# Reading a nanobody interface on mini-ribonuclease 3

A helix-borne tyrosine, offering both an aromatic face and a hydroxyl, marks this site on mini-ribonuclease 3 from Bacillota. Everything said here about structure and binding came from computational prediction, not measurement.

Target: MKSYIIDRDDVRMLSPLVLAFVGDAVYHLFIRTYLVSRHREPVNMLHNRATDYVKAAAQSDTIHSIYQILTEEEMGIVKRGRNAKSGTVPKHADVGEYRYATGFEALLGYLFLTKRHERLLQILKASIAHKVND

Starting nanobody: EVQLVESGGGQVETGGSLRLSCQASGSTSSIDYMAWFRQRPGKEREFVATINIRSGRTTYGSSVKGRFTISRDNAKSTVYLQMNSLKPEDTAVYYCYASSLFGNSWGQGTQVTVSS

Numbering runs sequentially along each chain, without an antibody scheme. Every swap was in the binder, and each round was compared with the parent sequence, the best design up to then.

## Around target Tyr100 and Asp61

Round 1 made N52R and L101M. In CDR2, Asn52 had hydrogen-bonded to target Glu97. In CDR3, Leu101 had rested against target Arg82, Arg99 and Tyr100, its backbone bonding to that tyrosine. The variant was predicted to bind far more weakly than the parent sequence. No reliable pose emerged, so neither swap could be singled out.

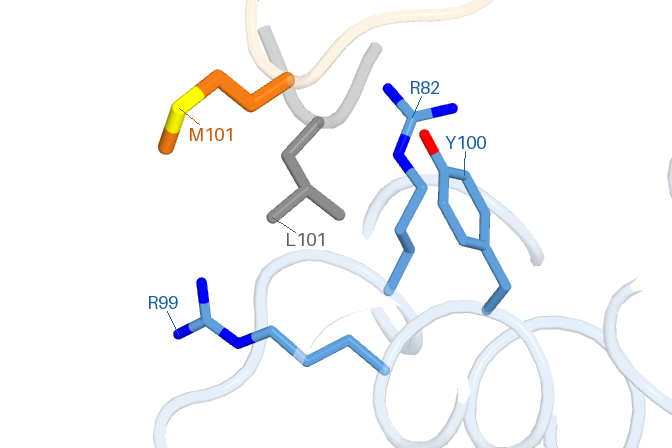
L101M overlaid on the parent pose near target Arg82, Arg99 and Tyr100, with the old side chain gray, the new one orange and target residues blue. The close-ups each come from a single predicted structure, whose polar contacts are dashed; only those that persist from model to model count as bonds in the text.

Round 2 tried Y33W and Y97F. In CDR1, Tyr33 had hydrogen-bonded to target Ser60 and Asp61 while packing against them, His64 and Tyr100. In CDR3, Tyr97 had leaned on target Tyr67. Given these swaps, the binder was expected to bind worse. Phe97 kept its contact, but Trp33 dropped the Ser60 bond, while Asn52 lost target Glu97 and Leu101 lost target Tyr100. The bulkier indole may have unsettled its neighbors.

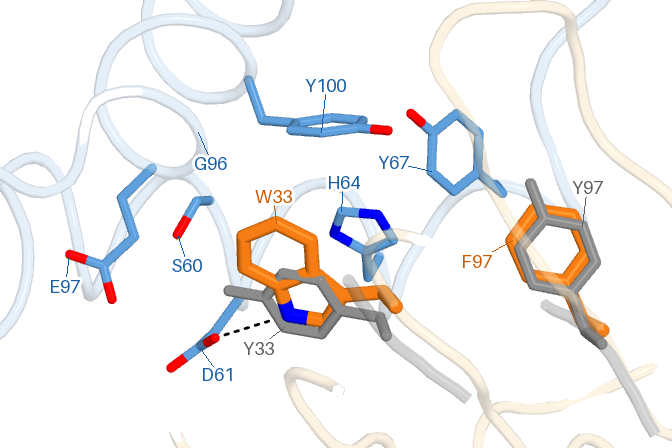
Y33W and Y97F with target Ser60, Asp61, His64, Tyr67, Glu97 and Tyr100.

Round 3 combined Y33D with two CDR3 swaps, S99E and G103P. Ser99 had hydrogen-bonded to target His64 and Tyr100, and Gly103 had grazed target Arg82. The set amounted to a large predicted downgrade. The complex could not be modelled confidently, though new carboxylates near target Asp61 and Glu97 were plausibly repelled.

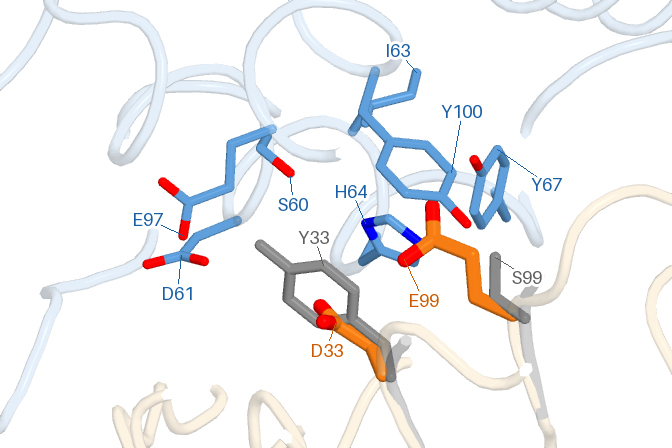
Y33D and S99E overlaid on the parent pose near target Asp61, His64, Glu97 and Tyr100.

Round 4 brought Y33L, N52H and S99I, replacing hydrogen-bond partners of target Ser60, Asp61, Glu97, His64 and Tyr100. For this variant, the modelled interface bound much worse. Its placement was uncertain, but leucine and isoleucine side chains cannot supply the bonds the hydroxyls had made.

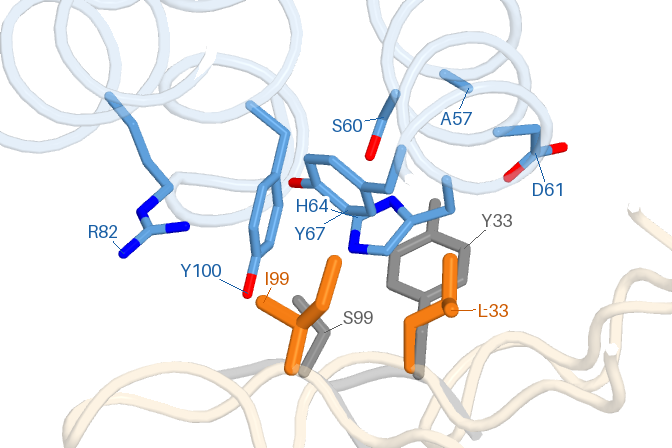
Y33L and S99I overlaid on the parent pose near target Ser60, Asp61, His64 and Tyr100.

Round 5 paired R57G with S99T, at the serine bridging target His64 and Tyr100. In CDR2, Arg57 had formed salt bridges with target Asp61 and Glu97. Predicted binding was far weaker, with no dependable pose. Losing the positive charge was a likely cause, although threonine's extra methyl could also have mattered.

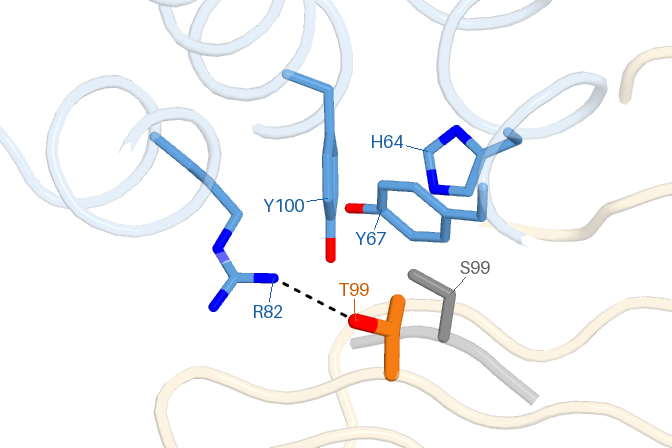
S99T beside target His64, Tyr67, Arg82 and Tyr100.

## CDR2 and its neighbors

Round 6 made R54L and T59E in CDR2. Arg54 had brushed target Asp94, and Thr59 had only skimmed target Asp61 and His130. With these swaps, the binder would likely bind much worse. No convincing complex formed, but both changes made the loop more negative, which probably suited its acidic surroundings poorly.

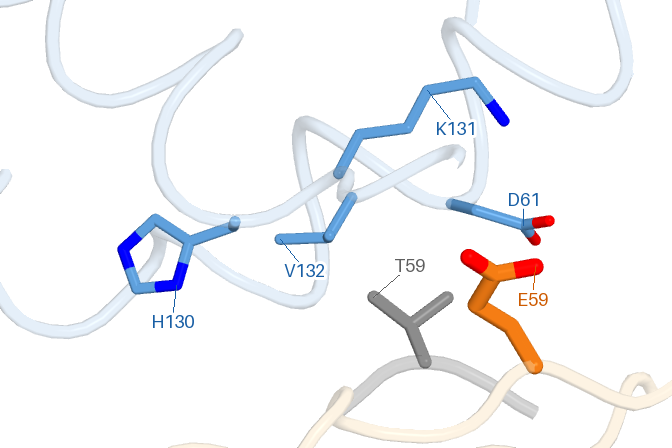
T59E near target Asp61, His130, Lys131 and Val132.

Round 7 repeated R54L, beside target Asp94, with L101V at the leucine lying against target Arg82, Arg99 and Tyr100. This pair was a steep predicted downgrade. Leu54 still grazed Asp94, while Val101 made only a backbone bond to Arg82. Lost packing, lost charge or both could have been responsible.

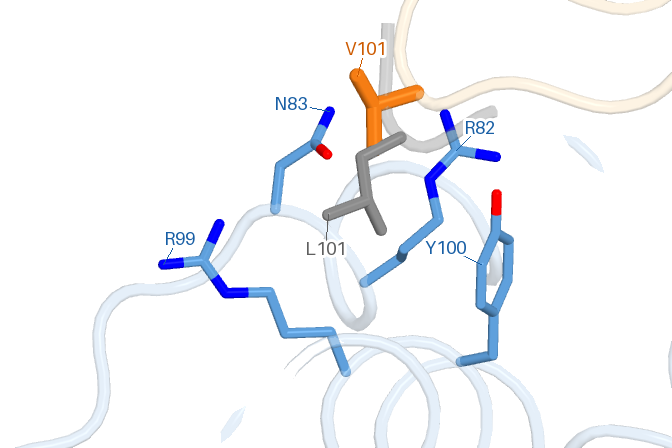
L101V with target Arg82, Asn83, Arg99 and Tyr100.

Round 8 tested Y33F and T58R. Tyr33 had bonded to target Ser60 and Asp61, whereas Thr58 in CDR2 had no lasting contact. The variant's interface was computed to bind far worse, and no trustworthy pose was found. The missing hydroxyl was the natural suspect, though it was not isolated.

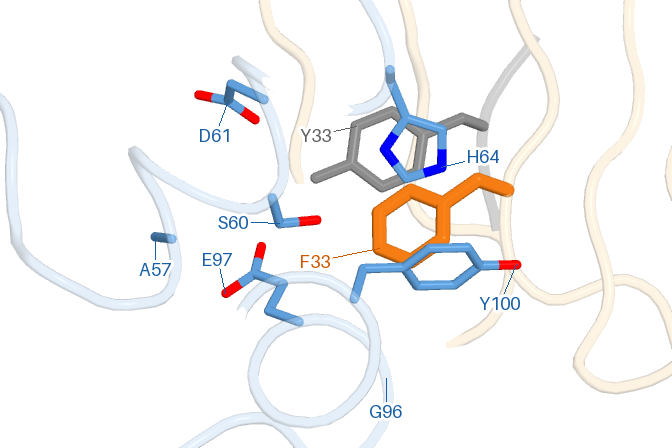
Y33F among target Ser60, Asp61, His64, Glu97 and Tyr100.

Round 9 introduced T50S, T59S and S100N. The CDR2 threonines had lightly touched target His64 (Thr50) and Asp61 and His130 (Thr59), and binder Ser100 had bonded through its backbone to target Tyr100. Against the parent sequence, predicted binding was weaker. Asn100 kept that bond and both new serines engaged target His130, but the pose shifted. Tyr33 lost its Ser60 and Asp61 bonds and its Tyr100 packing, which apparently outweighed the gains.

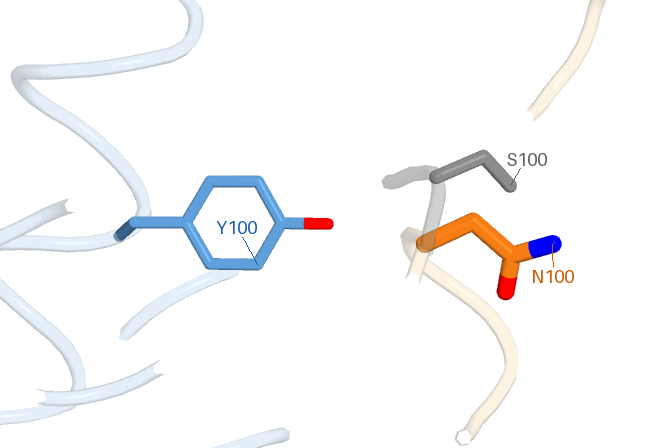
S100N beside target Tyr100.

## CDR3 and the edges of the site

Round 10 made G103D and N104D. Both old residues had grazed target Arg82, and Asn104 also Met75 and Lys79. Given these swaps, the binder was expected to bind about the same, so they were not kept. Asp104 formed a salt bridge with Lys79, while Asp103 stayed marginal. The cost of stripping water from the charges may have cancelled the benefit.

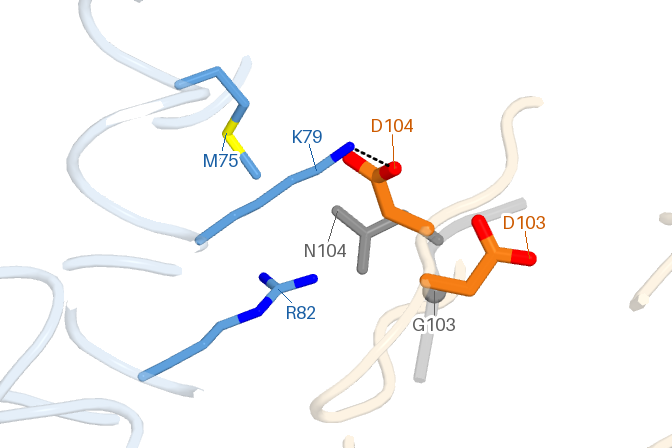
N104D and G103D near target Met75, Lys79 and Arg82.

Round 11 combined R54K, T58S and Y97F. Arg54 had barely reached target Asp94, Thr58 had no steady partner, and Tyr97 had packed against target Tyr67. The trio was a predicted upgrade and became the parent sequence. Lys54 formed a salt bridge with Asp94, Ser58 remained uninvolved, and Phe97 kept its packing. The bridge was the likeliest contributor, though not tested alone. Phe97's presence here also pointed to Trp33 as the trouble in round 2.

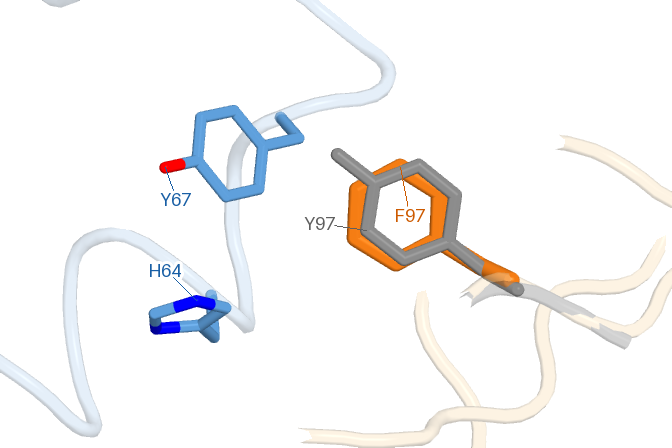
Y97F beside target His64 and Tyr67.

Round 12 tried L101P and N104F. Leu101 had contacted target Arg82, Arg99 and Tyr100, while Asn104 now skimmed target Tyr67, Met75 and Arg82. The modelled interface bound better, and both swaps were carried forward. Pro101 packed against Arg82 and made a backbone bond to target Asn83, while Phe104 settled against Tyr67, Met75 and Lys79. Binder Asp32 gained a salt bridge with Arg82, although Tyr33 stopped packing against Tyr100. Proline may have stiffened the loop while phenylalanine covered a greasy patch.

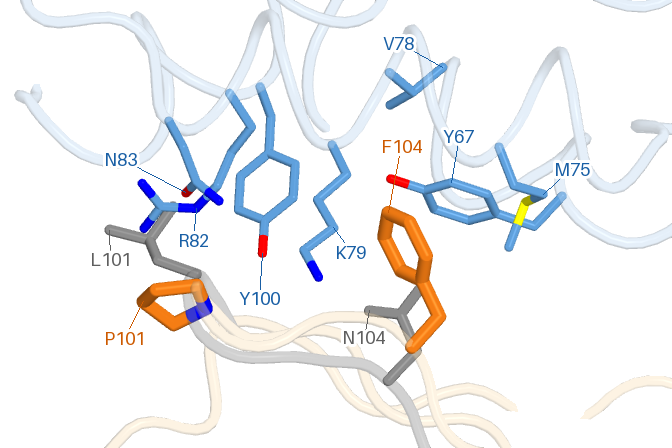
L101P and N104F with target Tyr67, Met75, Lys79, Arg82, Asn83 and Tyr100.

## Around target Arg82 and the acidic patch

Round 13 made D32S, T59Y and P101I. In CDR1, Asp32 had bonded to target Arg82 and Tyr100. Thr59 had by now packed against target His130, and Pro101 had engaged target Arg82 and Asn83. The variant was predicted to bind far more weakly than the parent sequence. Tyr59 bonded to target Asp61, but Ser32 kept only Tyr100 packing and Ile101 hardly made contact. The loosened grip on Arg82 probably contributed.

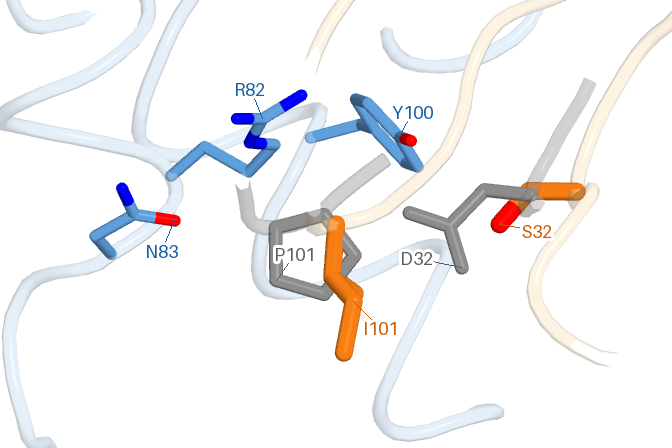
P101I and D32S near target Arg82, Asn83 and Tyr100.

Round 14 tested D32P, F97K and P101G. Asp32 and Pro101 had both held target Arg82, and Phe97 had lain against target Tyr67 and Met75. With these swaps, the binder would likely bind much worse. No pose was reliable, but a lost salt bridge, a charge on a nonpolar patch and a floppier loop were all plausible causes.

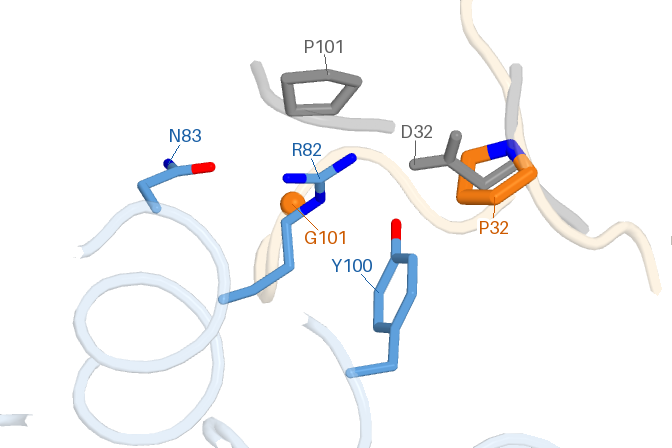
P101G and D32P overlaid on the parent pose near target Arg82, Asn83 and Tyr100.

Round 15 paired Y33F with R57L. Tyr33 had bonded to target Ser60 and Asp61, and Arg57 to target Asp61 and Glu97. This was a large predicted downgrade, without a credible pose. Both swaps removed polar partners of Asp61, perhaps leaving its charge unsatisfied.

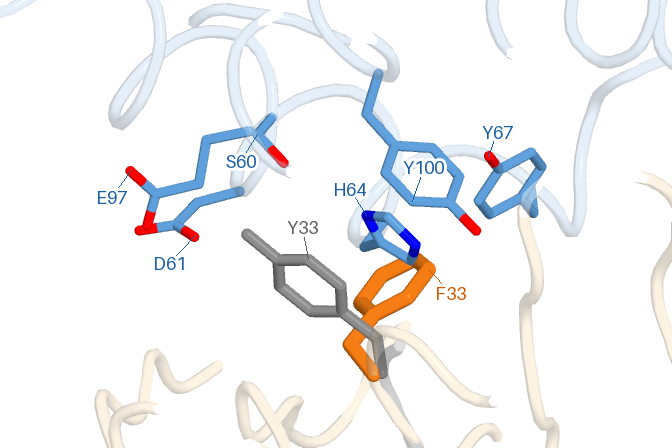
Y33F overlaid on the parent pose near target Ser60, Asp61, His64 and Glu97.

## The whole interface

The best design came from round 12 and carried R54K, T58S, Y97F, L101P and N104F. Its interface was confidently modelled, and it was predicted to bind better than the starting nanobody.

Final nanobody: EVQLVESGGGQVETGGSLRLSCQASGSTSSIDYMAWFRQRPGKEREFVATINIKSGRSTYGSSVKGRFTISRDNAKSTVYLQMNSLKPEDTAVYYCFASSPFGFSWGQGTQVTVSS

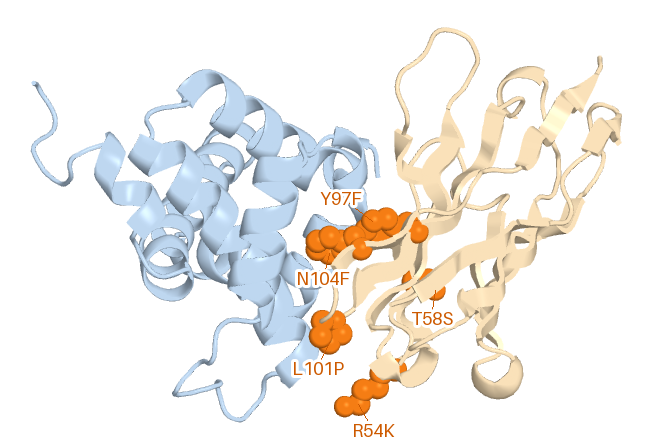
The final complex, with the target pale blue, the binder pale orange and side chains that differ from the start as orange spheres.

The predictions favored a polar core in the binder: Tyr33 for target Ser60 and Asp61, a small hydroxyl at 99 for target His64 and Tyr100, and Asn52 for target Glu97. They favored complementary charges around it, with Arg57 facing target Asp61 and Glu97, Lys54 facing Asp94, and Asp32 facing Arg82. In CDR3, they preferred Pro101 against target Arg82 and phenylalanines at 97 and 104 over target Tyr67 and Met75.

They argued against replacing Tyr33, removing CDR2's positive charges or placing acids near the acidic patch. Because swaps always came in groups, these single-position preferences remained inferences.